# Nanobody variants against an Aeromonas KfrA domain protein

The target is an Aeromonas protein containing a KfrA N-terminal DNA-binding domain, and the sequence used here may cover only one domain of it.

Target: MNNNEVFKTLLHLTGCSKNKPLLLELFALGGQPEITHSLVRGWRADPASSRGTAMPDWALRAFFAGLFEYRDRQADQGVEVFCFPRDPDARCD

Starting nanobody: QVQLQESGGGLVQAGGSLRLSCAASGRTDNIYMMAWFRQTPGKEREFVAAIFLESGNTLYADSVKGRLTISRGNAKNTVSLQMNVLKPDDTAVYYCAAGDVYRNIADGYWGQGTQVTVSS

The site is mostly helical. The target's P21, L24 and A28 form a nonpolar patch beside the acidic E25, with R73 to one side and E34, T36 and H37 to the other. Numbering runs sequentially along each chain, without an antibody scheme. All structures and outcomes here are model predictions, untested by experiment.

At the start, CDR1's Y32 rests on target P21 and L24. In CDR2, F52 covers target E25 and A28, L59 also meets A28, S55 and N57 hydrogen-bond to E25, and the T58 backbone bonds to R73. CDR3 reaches the target through V101, Y102 and N104. Every swap is in the nanobody, and each variant is built on and compared with the incumbent, the best design so far.

## CDR1 and CDR2 along the E25 helix

S55D ranks lower than the starting design. The serine hydroxyl hydrogen-bonds to target E25, whereas aspartate sets a negative charge beside that carboxylate. Trading a bond for repulsion is the likely cost, and S55 stays.

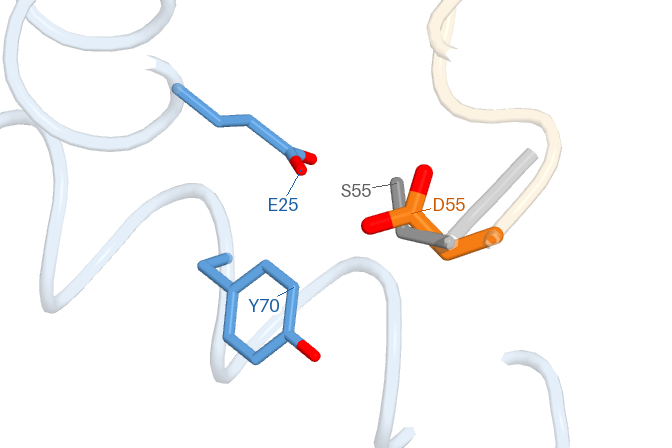
S55D near target E25 and Y70, with the old side chain gray, the new one orange and target residues blue. Only one of the repeated predictions is pictured each time, with dashes for its possible hydrogen bonds; a bond that most other predictions lack is treated as absent in the text.

Y32L, F52H and T58D together rank far lower. The model cannot place this variant reliably, so its contacts are unknown. The incumbent's Y32 and F52 cover the target from P21 to A28, and a smaller leucine and a more polar histidine may cover it poorly, though no swap is isolated.

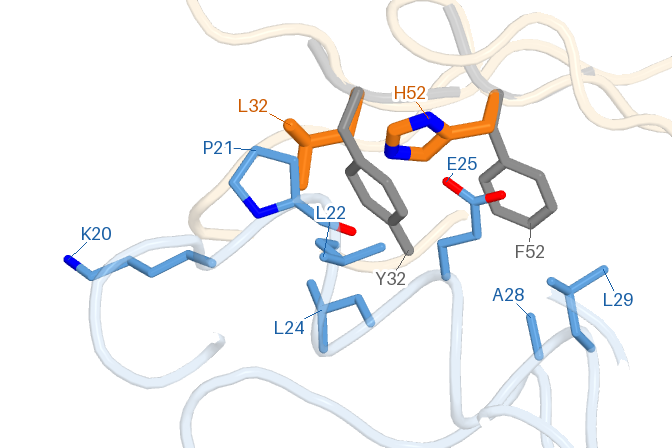
F52H and Y32L laid onto the incumbent's pose, near target P21, L24, E25 and A28.

Y32W with S55E is predicted to weaken binding greatly. No dependable binding mode emerges. Tryptophan enlarges the ring facing target P21 and L24, while glutamate replaces the hydroxyl bonded to E25 with an acid. The S55D result casts suspicion on the glutamate, but the pair cannot be separated here.

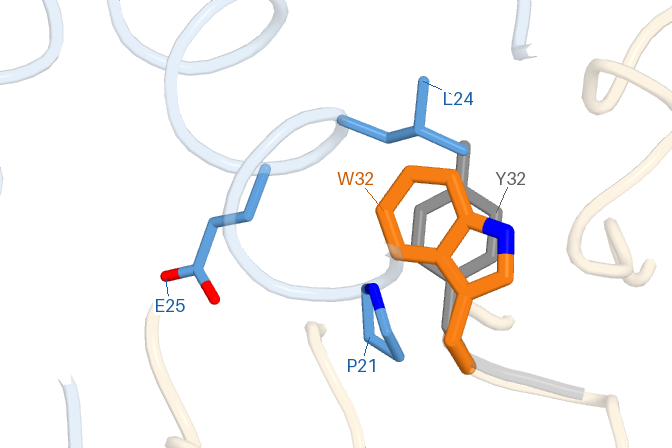
Y32W laid onto the incumbent's pose, beside target P21, L24 and E25.

For N57K with D100N, the predicted effect is strongly negative. The complex becomes too uncertain to read. D100 has no persistent target contact to lose, whereas N57 bonds to target E25 and lies against R73. Lysine might suit the acid, but it is longer and could bring positive charge close to the arginine.

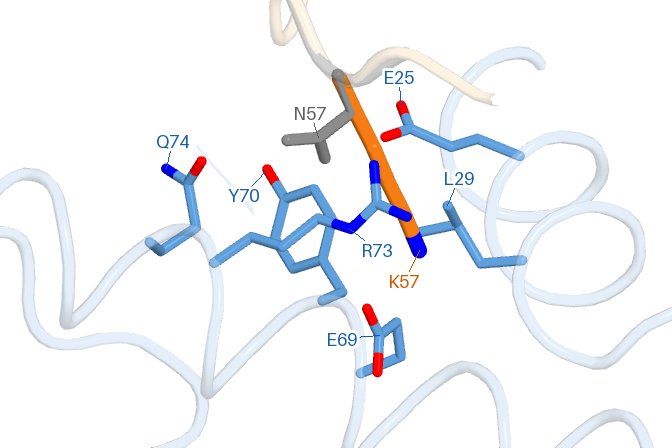
N57K laid onto the incumbent's pose, among target E25, Y70 and R73.

The combination Y32I, F52I and N57Q also ranks much lower. Its position on the target is unresolved. Branched isoleucines replace the flat rings over the target's nonpolar patch, and glutamine lengthens the amide that reaches E25. Any of these could spoil the fit.

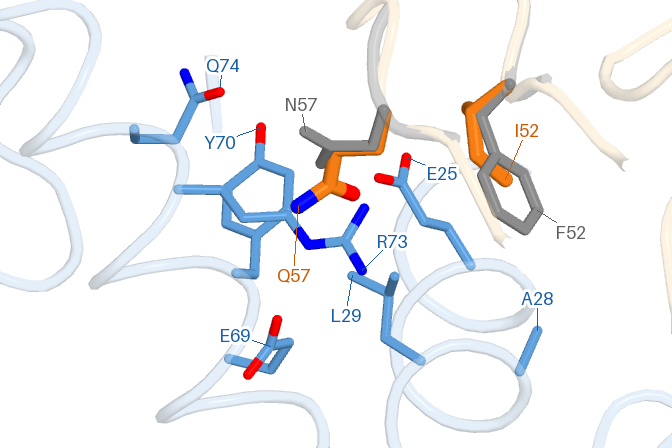
N57Q and F52I laid onto the incumbent's pose, near target E25, A28 and R73.

F52K with N57K is predicted to weaken binding sharply. Again the model finds no convincing placement. Lysines take over from a ring on target E25 and A28 and an amide between E25 and R73. Simply surrounding the target's acid with positive charge does not seem to replace those closer fits.

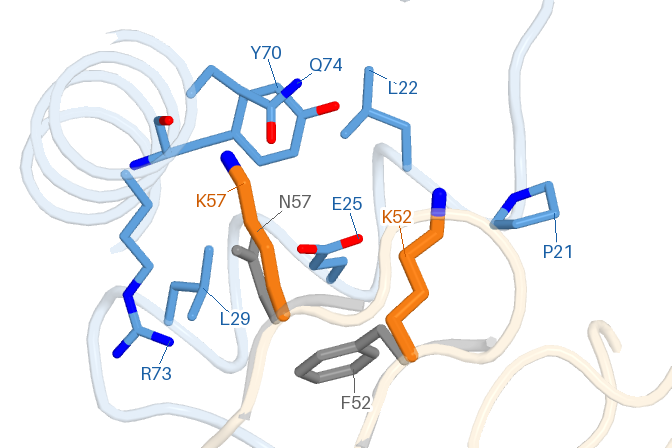
F52K and N57K laid onto the incumbent's pose, near target E25, L29 and R73.

## CDR3 and the neighboring loops

D100I leaves the ranking essentially unchanged. Neither aspartate nor isoleucine keeps a contact with the target, which fits the indifference to such different chemistry. It also suggests that N57K was the more damaging partner of D100N. The starting design remains the incumbent.

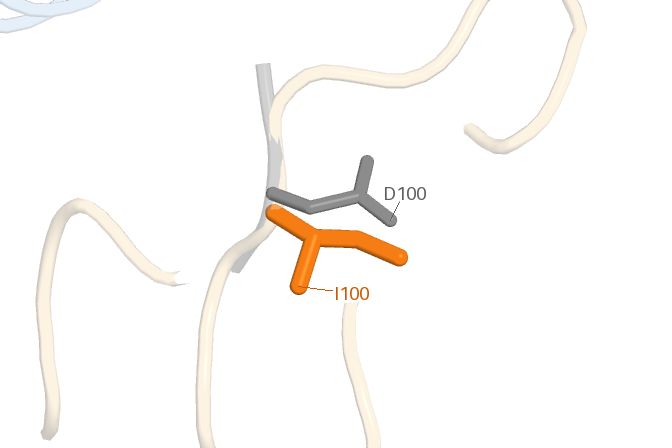
D100I, with no target residue near enough to draw.

With Y32F and S55Y, the predicted effect is heavily negative. The variant has no trustworthy docking arrangement. Phenylalanine keeps the ring that meets target P21 and L24, losing only a hydroxyl. Tyrosine at 55 is the bigger change and may hold its hydroxyl too far out to bond with E25 as serine does.

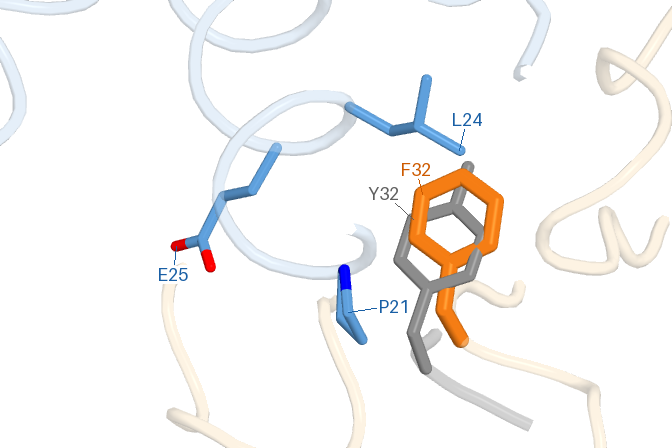
Y32F beside target P21, L24 and E25.

F52Y with S55R ranks far below the incumbent. The model leaves the interface undetermined. Tyrosine adds a hydroxyl to the ring over target E25 and A28, and arginine replaces the small partner of E25. Its charge is complementary, so bulk may be the trouble at 55, although F52Y could equally contribute.

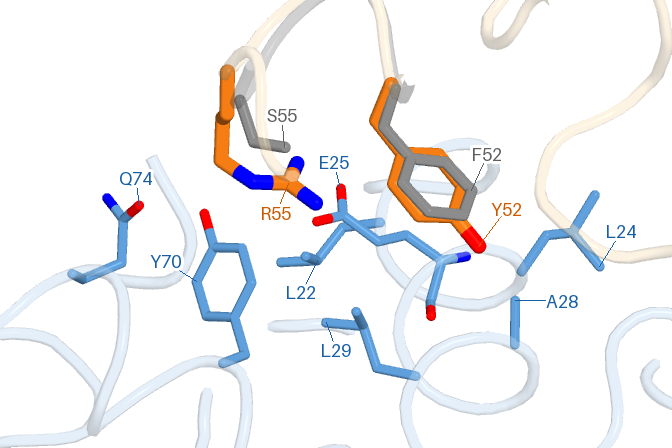
S55R and F52Y laid onto the incumbent's pose, near target E25, A28 and Y70.

R103K ranks higher and becomes the incumbent. The swap keeps the positive charge, and neither side chain engages the target consistently. The contacts do not explain the gain.

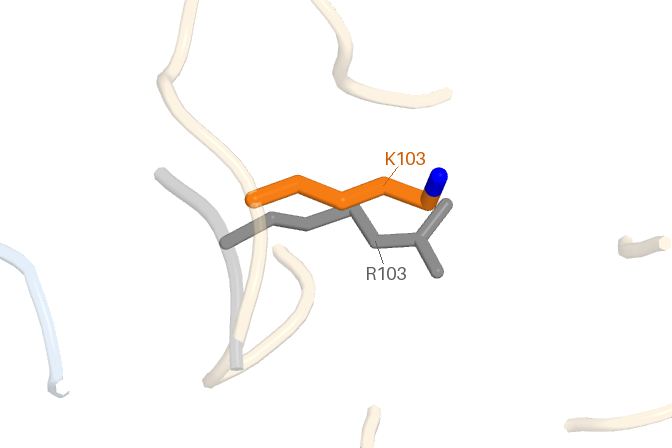
R103K, with no target residue within drawing range.

T58D, V101M and Y102I together are predicted to weaken binding. The pose shifts. D58 keeps the backbone bond to target R73 and adds a salt bridge to it. However, M101 touches only P21 where valine also reached K20 and L24, and I102 gives up the tyrosine's contacts with K20 and H37. The CDR3 losses plausibly outweigh the new charge pair, and the swaps are dropped.

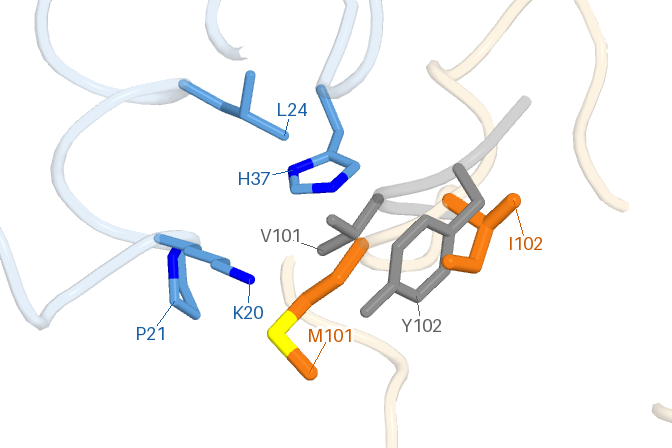
V101M and Y102I near target K20, P21, L24 and H37.

N57D alone has a large negative predicted effect. Aspartate forms a salt bridge with target R73, and the nanobody's N104 settles against T36, but the hydrogen bond to E25 gives way to a close approach of like charges. Asparagine has nearly the same shape and can donate a hydrogen bond, so a neutral amide appears better suited to sitting between an acid and a base.

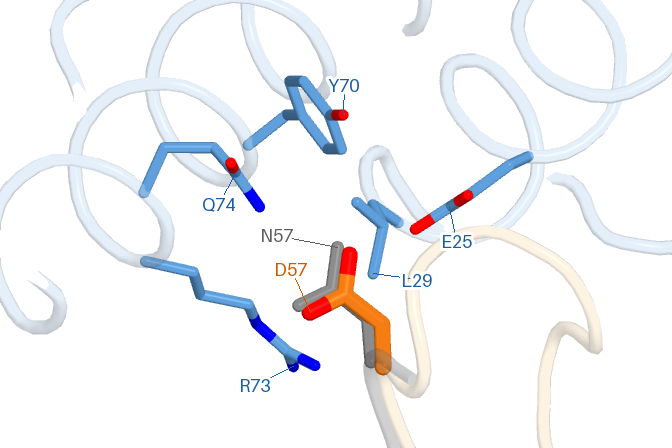
N57D among target E25, Y70 and R73.

Y32W, Y102D and N104R together rank higher, and all carry forward. W32 keeps target P21 and L24 and extends over E25 and A28, while F52 gains L29. D102 only grazes H37, where tyrosine lay against K20 and H37, and R104 brushes E34 and T36, much as asparagine brushed T36. The broader aromatic cover is a plausible source of the gain, though it is not isolated. Tryptophan can evidently fit here, which points further toward S55E in the earlier pairing.

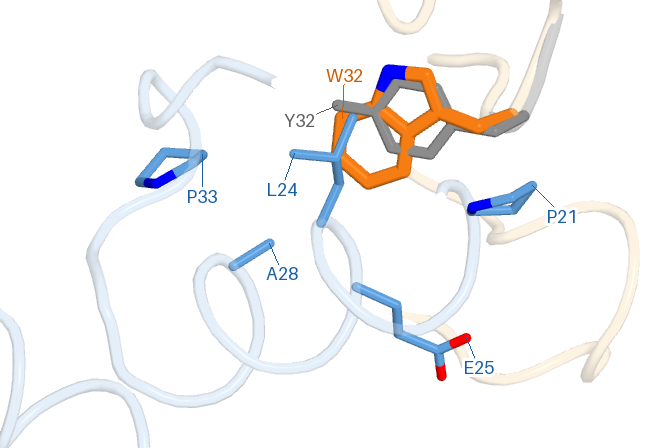
Y32W beside target P21, L24, E25, A28 and P33.

## CDR2 near the start of the helix

F52L with R104K ranks about level with the incumbent. Leucine meets the same target E25, A28 and L29 as phenylalanine, and K104 stays as peripheral as arginine. The backbones of the nanobody's L53 and E54 gain bonds to E25, and E54 leans on P21, but W32 loses P21 and N57 loses its E25 bond. These changes may cancel. A ring at 52 seems dispensable in this setting, but F52 and R104 stay.

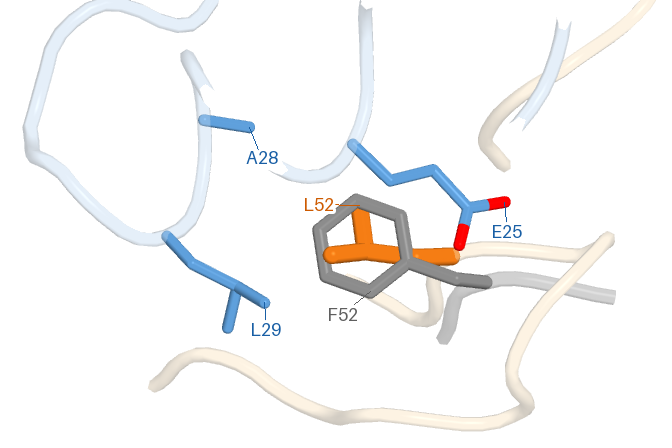
F52L near target E25, A28 and L29.

The predicted effect of E54D with G99V is positive, making this variant the incumbent. Glutamate skims target N19 and P21, the shorter aspartate skims only P21, and position 99 makes no lasting target contact either way. The nanobody's L59 even loses its contact with target L29. Valine might restrain CDR3, but the contacts offer no explanation.

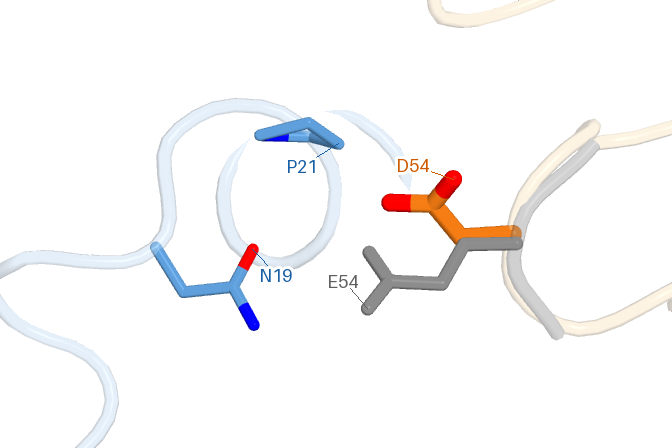
E54D near target N19 and P21.

D54Q with G108S is predicted to strengthen binding, and both swaps are kept. Where aspartate hardly reaches target P21, glutamine lies against it and hydrogen-bonds to N19. Position 108 stays clear of the target. Glutamine has the length of the original glutamate with a neutral amide, which may suit a spot near E25, although G108S could share the credit.

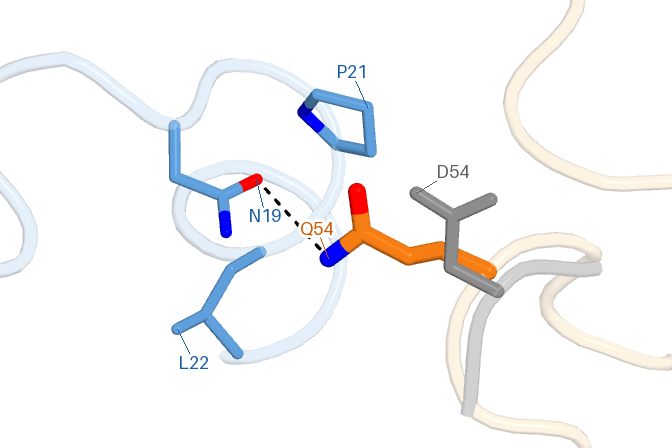
D54Q near target N19, P21 and L22.

## From the helix to the E34 loop

S55Y with I105N ranks far lower. The model no longer settles on a bound arrangement. In the incumbent, S55 bonds to target E25, while I105 rests against P33 and E34 and bonds to E34 through its backbone. Tyrosine may crowd the first site and asparagine offers less nonpolar surface to the second, so either swap could be responsible.

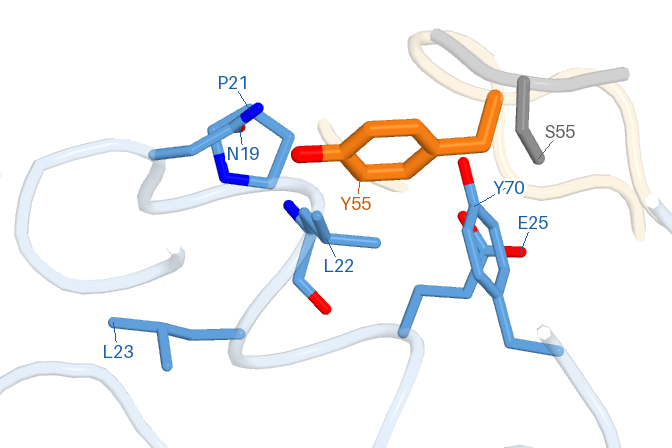
S55Y laid onto the incumbent's pose, near target P21, L22, E25 and Y70.

W32A, L59E and R104S together are predicted to weaken binding severely. No reliable complex results. Alanine removes the ring spanning target P21, L24, E25 and A28, glutamate puts charge where leucine meets L29, and serine replaces an arginine only loosely touching E34 and T36. Lost nonpolar contact is the likeliest cause, with individual shares unknown.

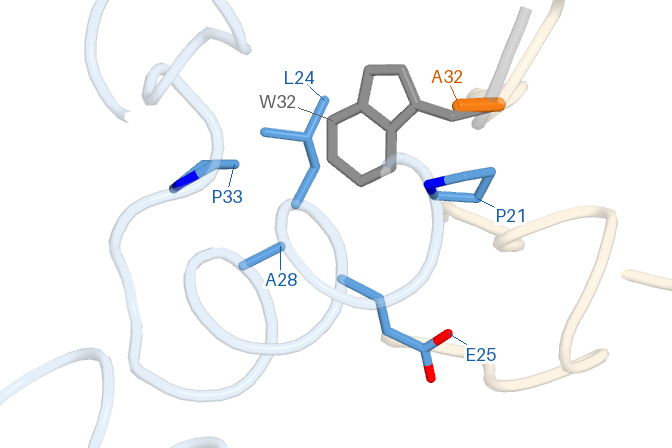
W32A laid onto the incumbent's pose, beside target P21, L24, E25 and A28.

## The resulting interface

The best design overall carries Y32W, E54Q, G99V, Y102D, R103K, N104R and G108S. It ranks far higher than the start, and the model is confident in its interface.

Final nanobody: QVQLQESGGGLVQAGGSLRLSCAASGRTDNIWMMAWFRQTPGKEREFVAAIFLQSGNTLYADSVKGRLTISRGNAKNTVSLQMNVLKPDDTAVYYCAAVDVDKRIADSYWGQGTQVTVSS

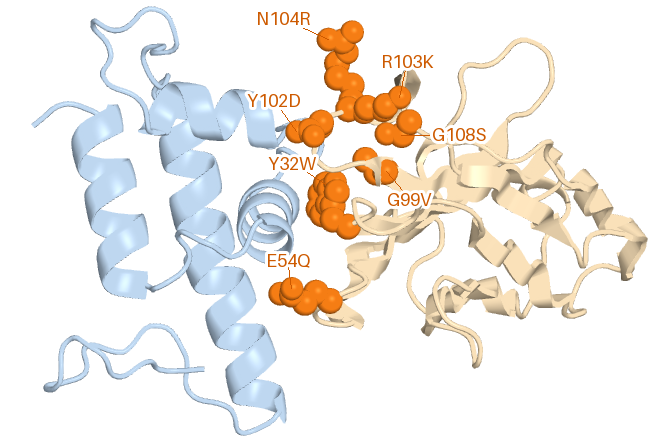
The whole final complex, with the target pale blue, the nanobody pale orange and side chains that differ from the start as orange spheres.

## What this target wants

The predictions favor broad nonpolar cover of the target helix. The nanobody's W32 spans target P21, L24, E25 and A28, F52 continues across to L29, and L59 meets L29 as well. That suggests a large aromatic at 32 and hydrophobic side chains at 52 and 59.

Around target E25, they favor compact, neutral hydrogen-bond donors: serine at 55 and asparagine at 57. Nearby, glutamine at 54 reaches target N19 and P21, and the T58 backbone holds R73. In CDR3, the favored design uses branched nonpolar residues, with V101 against target L24 and I105 against P33 and E34, backed by main-chain bonds to H37 and E34 respectively. Positions 99, 103 and 108 change in higher-ranking variants without any direct contact to explain why.

The clearest thing to avoid is an acid at 55 or 57, since aspartate at either is predicted to weaken binding on its own. Longer side chains there, positive ones included, appear only in variants that rank far lower, though always alongside other swaps. Neither variant that gains a salt bridge to target R73 ranks higher, so the predictions favor preserving the neutral bonds to E25 and the nonpolar cover over adding that charge pair.